# Substitutions in a minibinder against inorganic diphosphatase

The target, inorganic diphosphatase: MIKNTKEYLNKIVHIEMDRPLGSFHPRYGFRYEINYGFVPNTVSGDGEEIDAYVMGVNEPLEEFDGKCVAIICRSEEDDDKLVVIPEELGDISDEEIIKATYFQEKRYHITINR

The starting binder: QARRPRRRSRAERQSRARRYRLLRILTRRLRREKKDLNNPADRERAENEEGRERFQEQIRRLMEEILRHA

Here is the predicted structure of the unmutated complex.
């Protein structure tokens, strides 16, 4: 059964980083400007674990528990990504999300769902 | 001195937990590489020897860390 990523909105989610802040993409060489990882033990529509960005933390992380405040959806593919922040931060603007993820999302047309 | 069944220490529990996390990370990195190799947009960018070498080195380092927590 396909899980709807919108179910995570406003919930605390556990993220493990396979691409922490400051790491480099192995094939393309670009630097990860924020923490990037996945929600363990989940299956999205494509059979992969659900991807997540962690924002509002300016240090590399191995894992994190935070609040999902938005979903990034790409028009070109079914590959939603959670936006997760420290709960005490409250929220993060669309402009901040767009800027922070541009390094990886620039080739796609994204929609930010809340 | 009497021998009792040895309980796992805090250090042993932490090491096992880290090993399982590192194994999940390894699996995820392998899956991302497979997806990147099959993605036409990403293939246009980066089919080169340097990318393959960087990936292999990252995997090697991760496996070494996993073995240290075995």
């Amino acid at each position: 059964m396909i899980k709807n990523t919108k179910e995570y909105l406003n919930k605390i989610v556990h993220i493990e980083m396979d691409r922490p802040l400051g790491s480099f993409h192995p094939r393309y060489g670009f630097r990860y400007e924020i923490n990037y990882g996945f929600v363990p033990n989940t299956v999205s529509g494509d059979g992969e674990e659900i991807d997540a960005y962690v924002m509002g933390v300016n240090e590399p992380l191995e894992e994190f528990d935070g609040k999902c405040v938005a979903i990034i959806c790409r028009s070109e593919e079914d590959d939603d990504k959670l936006v997760v922040i420290p709960e005490e931060l409250g929220d993060i603007s669309d402009e901040e999300i767009i800027k922070a993820t541009y390094f990886q999302e620039k080739r796609y047309h994204i929609t930010i769902n809340r | 001195q009497a021998r009792r069944p040895r309980r796992r220490s805090r250090a042993e529990r932490q090491s096992r937990a880290r090993r399982y996390r590192l194994l999940r990370i390894l699996t995820r990195r392998l899956r991302r590489e497979k997806k990147d190799l099959n993605n036409p947009a990403d293939r246009e960018r980066a089919e080169n020897e340097e990318g393959r070498e960087r990936f292999q080195e990252q995997i090697r380092r991760l496996m070494e860390e996993i073995l240290r927590h075995a």

All structures and changes in binding described here are computed, not measured.

## 1. E33D and E47L

Upon substitution of E33D and E47L, the complex is predicted to form more readily, and both are kept. In the binder's first helix, the shorter D33 trades a salt bridge with target R27 for one with R19 and rests against P26. In the binder's loop, L47 packs against target Y28, offering the ring a nonpolar partner. The binder also shifts position, and neither substitution can be credited alone.

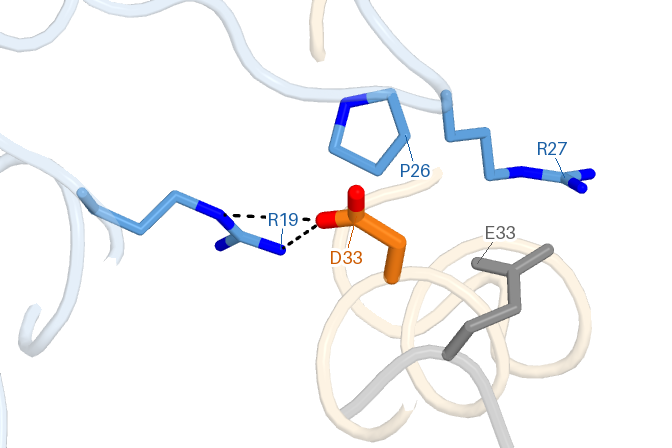
E33D near target R19, P26 and R27, with the old side chain gray, the new one orange and target residues blue. These views use one predicted model apiece and draw its polar contacts as dashes; the description keeps to bonds found in a majority of the models.

## 2. K35R

With K35R in place, the binder is predicted to fall far short of the best design so far. The first-helix lysine only grazes target D46, whereas arginine forms a salt bridge with it. Binder R21 loses its packing against target E62, but the contacts do not clearly explain so large a drop.

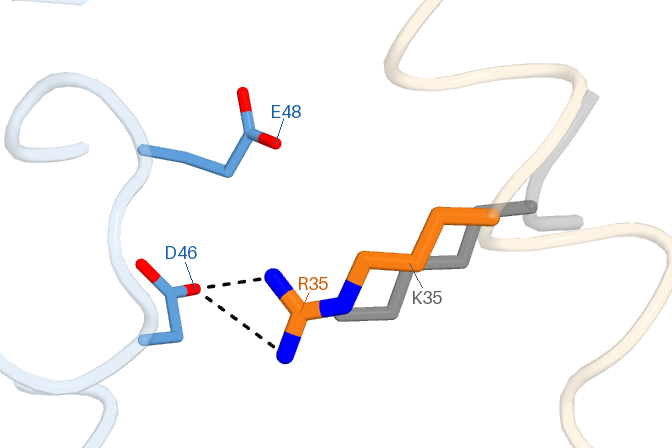
K35R with target D46 and E48.

## 3. N39D

The binder bearing N39D is expected to hold the target better than the best design so far, and the substitution is carried forward. Loop residue 39, previously just brushing target R27, now hydrogen-bonds to it through the binder's backbone. A negative charge may help settle the loop beside this arginine.

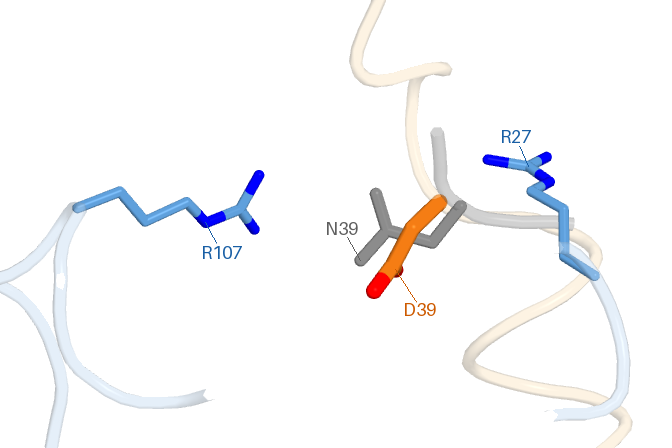
N39D with target R27 and R107.

## 4. D42Y

The predicted affinity of the D42Y variant comes out far behind that of the best design so far. Tyrosine packs against target Y28 and F30 and hydrogen-bonds to Q104, but the backbone hydrogen bond from this loop position to Y28 disappears. The bulky ring probably disturbs the loop's fit.

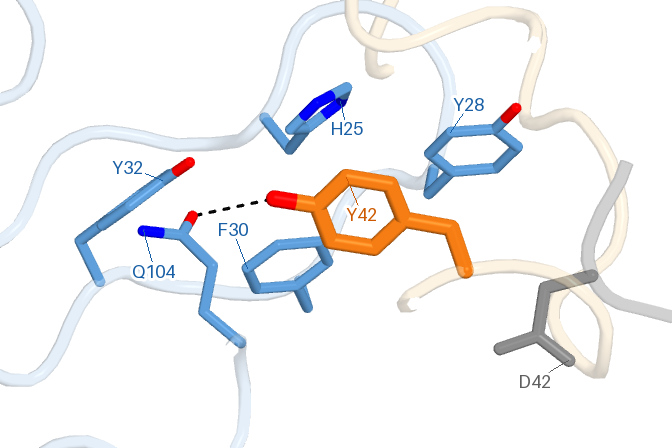
D42Y with target H25, Y28, F30, Y32 and Q104, the old binder laid onto the new pose.

## 5. R24H and N48D

Under R24H and N48D, the modelled interface becomes much weaker. In the first helix, H24 gives up arginine's salt bridge with target E16 and contacts F38 and E49 instead. In the loop, D48 retains asparagine's contacts with target Y28 and G29. Losing positive charge beside an acidic surface is a plausible cause, but the substitutions are not tested separately.

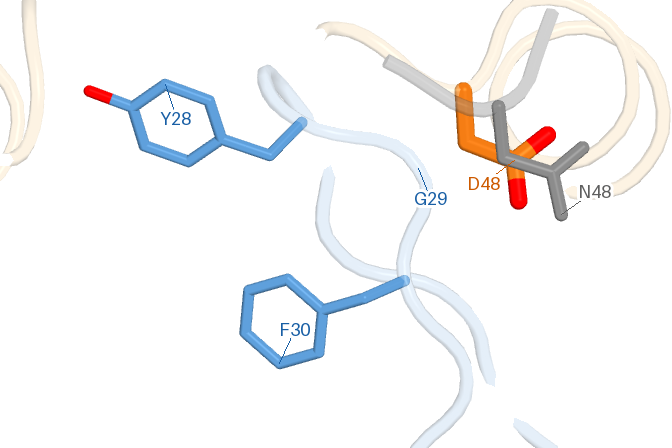
N48D with target Y28, G29 and F30.

## 6. K35R

Upon substitution of K35R, now in the design containing D39, the complex is predicted to form less readily. This time arginine merely skims target D46 and E48. With or without a salt bridge, it fares worse than lysine, for reasons the contacts leave unclear.

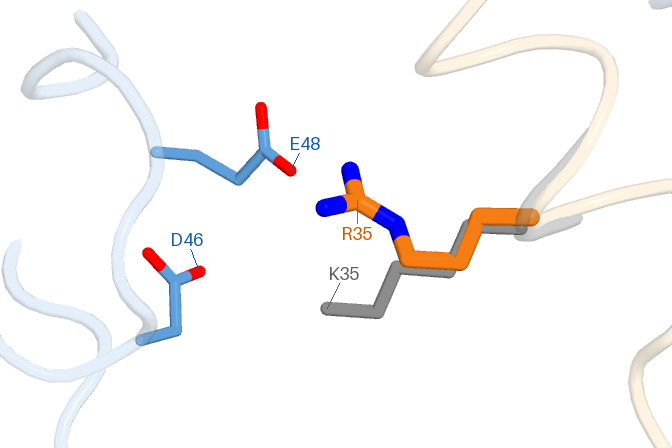
K35R with target D46 and E48.

## 7. R45K

With R45K in place, the binder is predicted to underperform the best design so far. The loop arginine lies against target Y28 and F30 and hydrogen-bonds to the F103 backbone, despite the nearby positive charge of K106. Lysine keeps only the Y28 contact, suggesting that reaching F30 and making a hydrogen bond matter here.

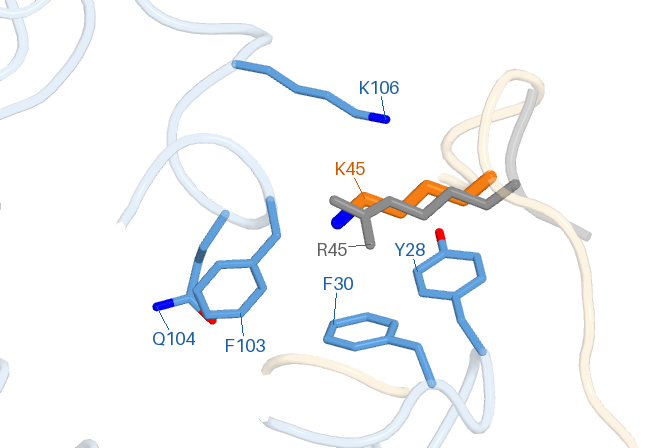
R45K with target Y28, F30, F103, Q104 and K106.

## 8. R52Y

The binder bearing R52Y is expected to hold the target less well than the best design so far. In the second helix, arginine lies along target R27, whereas tyrosine scarcely reaches P26. The backbone hydrogen bonds of binder D39 and D42 also rearrange, so the flexible arginine may support the loop's placement.

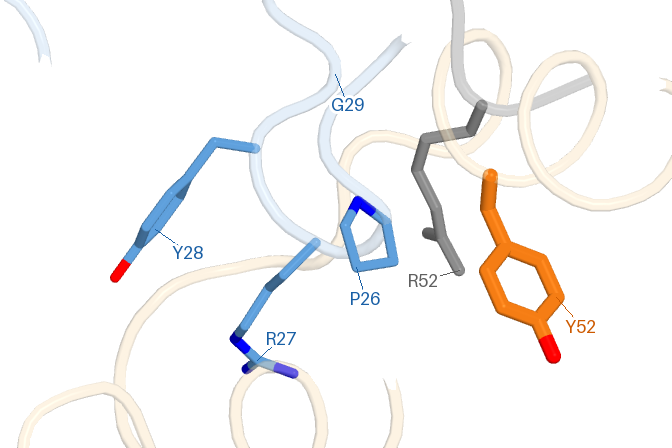
R52Y with target P26, R27, Y28 and G29.

## 9. I25V and F55L

The computed affinity of the variant with I25V and F55L trails the best design so far by a wide margin. In the first helix, V25 still meets target D18 and F38 but no longer E16. In the second, L55 loses phenylalanine's packing against target F24 and P26, and the binder shifts. Both side chains shrink, probably loosening the fit of both helices.

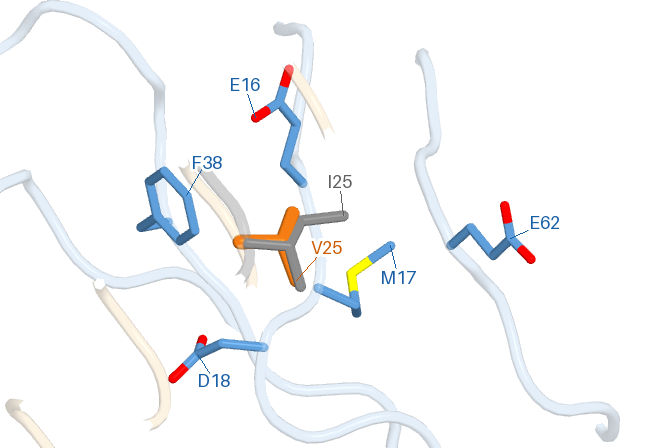
I25V with target E16, M17, D18, F38 and E62.

## 10. R45Q

Under R45Q, the modelled interface becomes stronger, and this variant becomes the best design so far. Glutamine preserves the packing against target Y28 and F30 and, though it loses the bond to F103, hydrogen-bonds to K106. A neutral amide thus appears to turn a repulsive neighbor into a partner.

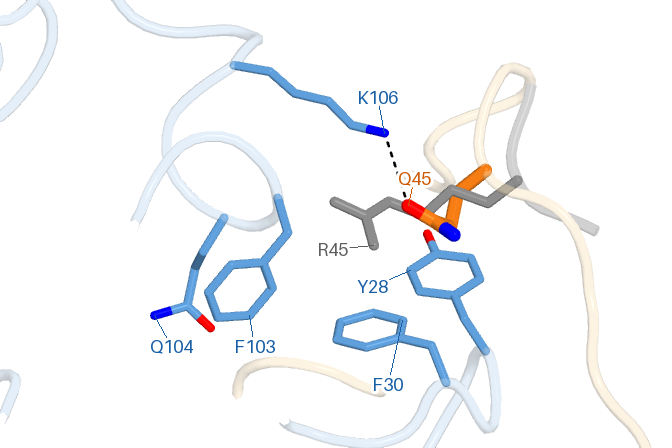
R45Q with target Y28, F30, F103, Q104 and K106.

## 11. Q58E

Upon substitution of Q58E, the complex is predicted to form about as readily, and Q58 stays. This second-helix glutamate still touches target S23 and hydrogen-bonds to the F24 backbone, but loses the F24 packing and the bond to G22. Binder R29 also loses contacts with target R19 and F24, apparently at little net cost.

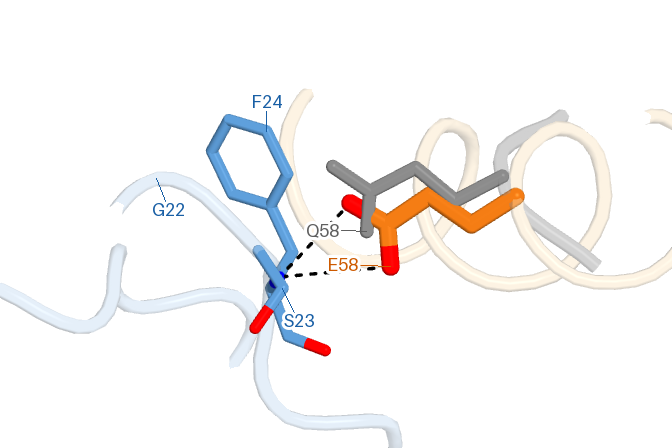
Q58E with target G22, S23 and F24.

## 12. D42Y

With D42Y in place, now alongside Q45, the binder is predicted to lag far behind the best design so far. Tyrosine again gains packing against target Y28 and F30 while forfeiting the backbone hydrogen bond to Y28. The repetition suggests that loop geometry matters more here than added aromatic contact.

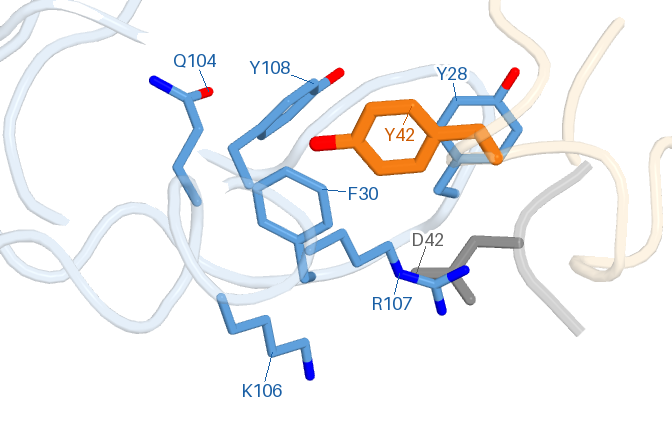
D42Y with target Y28, F30, Q104, K106, R107 and Y108.

## 13. G51A

The binder bearing G51A is expected to hold the target far less well than the best design so far. This second-helix glycine sits just within reach of target F24 and G29. Alanine only grazes R27, and the binder shifts, separating its R18 and L22 from target E62. Even a methyl group may be too much here.

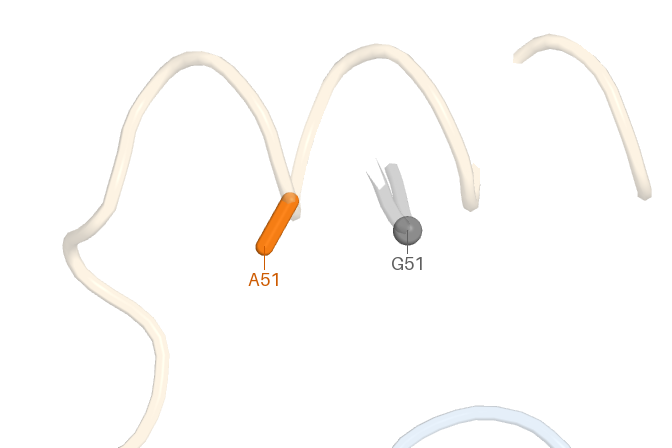
G51A, the old binder laid onto the new pose, with no target residue close enough to draw.

## 14. I25V

The predicted affinity of the variant with I25V alone comes out behind the best design so far. Isoleucine spans target E16, M17, D18 and F38, while valine, a carbon shorter, reaches only D18 and F38. Poorer filling of this patch is the likely cost, and it may account for part of the drop in variant 9.

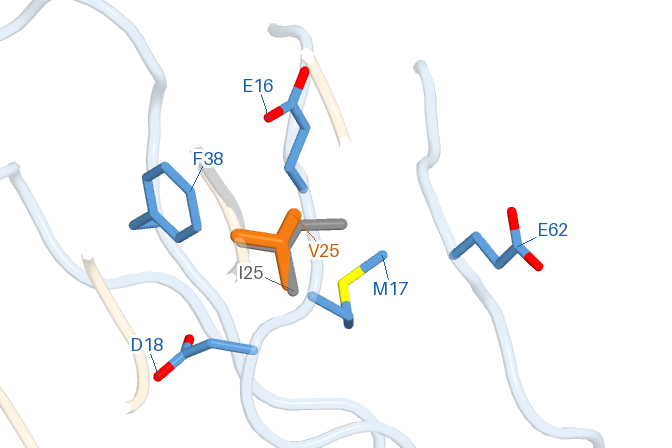
I25V with target E16, M17, D18, F38 and E62.

## 15. R29L and D36K

Under R29L and D36K, both in the first helix, the modelled interface becomes much weaker. Leucine still touches target D18 but cannot replace arginine's hydrogen bonds to the D18 and F24 backbones. Lysine loses aspartate's salt bridge with target R19 and hydrogen bond to H25, and lies near the like charge of R74. Either substitution could be responsible.

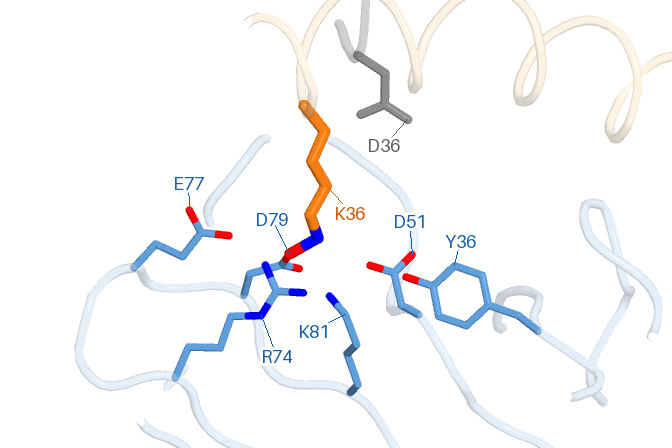
D36K with target Y36, D51, R74, E77, D79 and K81, the old binder laid onto the new pose.

## 16. G51N

Upon substitution of G51N, the complex is predicted to form far less readily. Asparagine packs against target G29, but binder I25 and R29 lose contacts elsewhere. Since alanine also fares poorly, position 51 seems to need the room or backbone freedom that glycine provides.

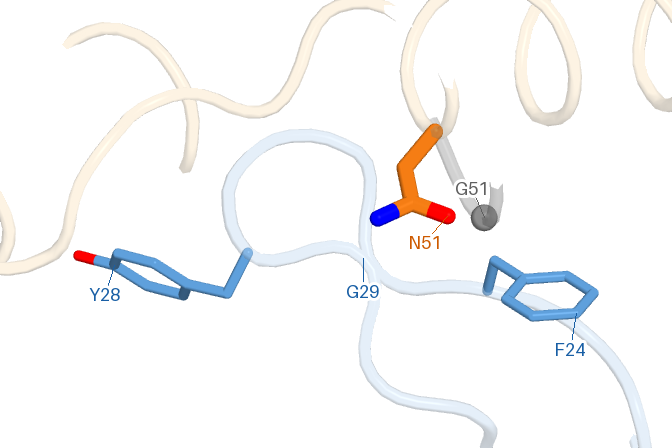
G51N with target F24, Y28 and G29.

## 17. Q45L

With Q45L in place, the binder is predicted to underperform the best design so far. Leucine retains target Y28 but loses F30 and cannot hydrogen-bond to K106. Like lysine earlier, it suggests that touching Y28 is not enough at this position.

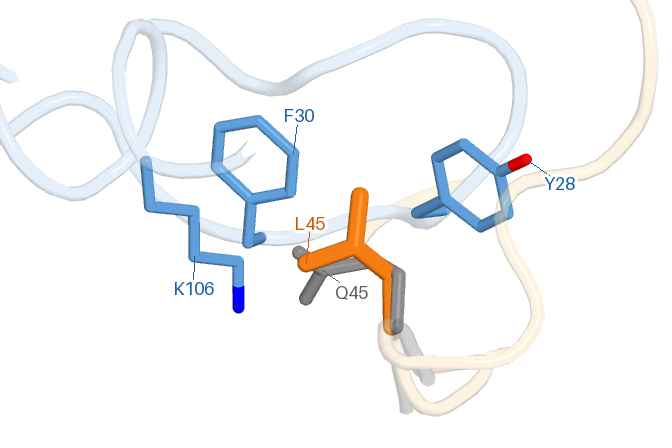
Q45L with target Y28, F30 and K106.

## 18. L22M and L47Y

The binder bearing L22M and L47Y is expected to hold the target much less well than the best design so far. The leucines rest against target E62 from the first helix and Y28 from the loop. Neither replacement keeps a stable contact, and the binder shifts. The longer side chains may fit poorly, though their separate effects are unknown.

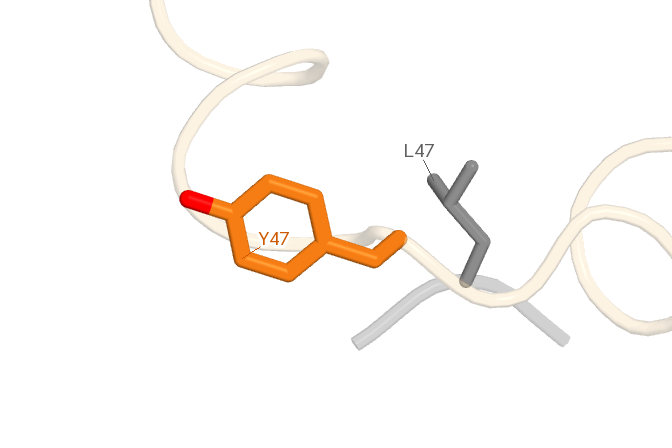
L47Y, the old binder laid onto the new pose, with no target residue close enough to draw.

## 19. L37A

The computed affinity of the L37A variant falls far behind the best design so far. Leucine, late in the first helix, packs against target P26 and R27, whereas alanine hardly reaches R27. Hydrogen bonds from binder D39 to target R27 and from binder Q45 to target K106 also vanish, suggesting that the leucine braces the adjoining loop.

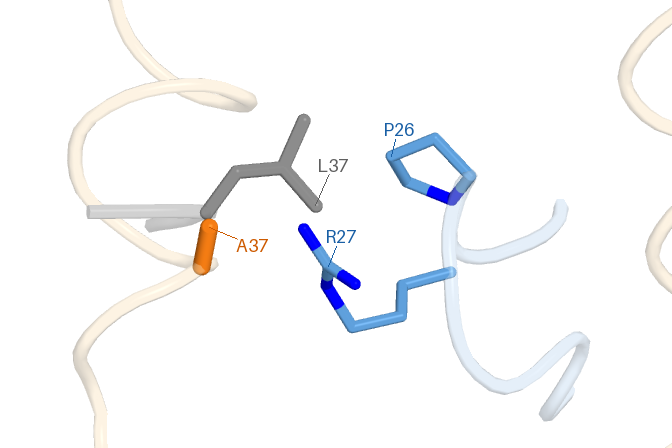
L37A with target P26 and R27.

## What the target wants from a binder

The best design overall is variant 10, which combines E33D, N39D, R45Q and E47L and is predicted to bind far better than the starting design.

Its sequence: QARRPRRRSRAERQSRARRYRLLRILTRRLRRDKKDLNDPADREQALNEEGRERFQEQIRRLMEEILRHA

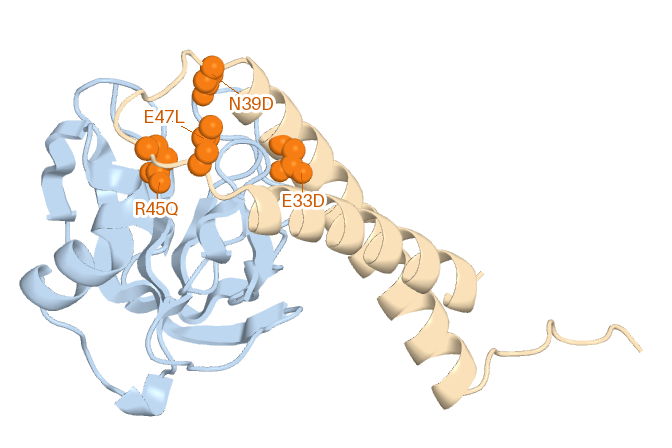
The final complex, with the target pale blue, the binder pale orange and side chains that differ from the start as orange spheres.

Along the first helix, the predictions favor matching charges. Binder R18, R21, R24, R28, R31 and R32 pair with an acidic surface formed by target E16, D18, E48, E49, D51, E62 and E63. Binder D33 and D36 pair with target R19, while binder R29 hydrogen-bonds to the target backbone.

They also favor nonpolar side chains of the right size: binder I25 against target M17 and F38, L37 against P26 and R27, L47 against Y28, and F55 against F24 and P26. Single substitutions support I25 and L37, while the evidence for L47 and F55 comes only from paired changes.

Around target R27 to F30, the preferred loop makes backbone hydrogen bonds through D39, D42 and N48, and places a neutral, polar Q45 within reach of target K106. The second helix does best with G51 and R52, while position 58 accepts glutamine or glutamate.

The predictions disfavor shortening I25 or L37, adding a side chain at 51, and placing tyrosine at 42 or 52, arginine at 35, or lysine or leucine at 45. A new contact, even a salt bridge, does not by itself signal better predicted binding.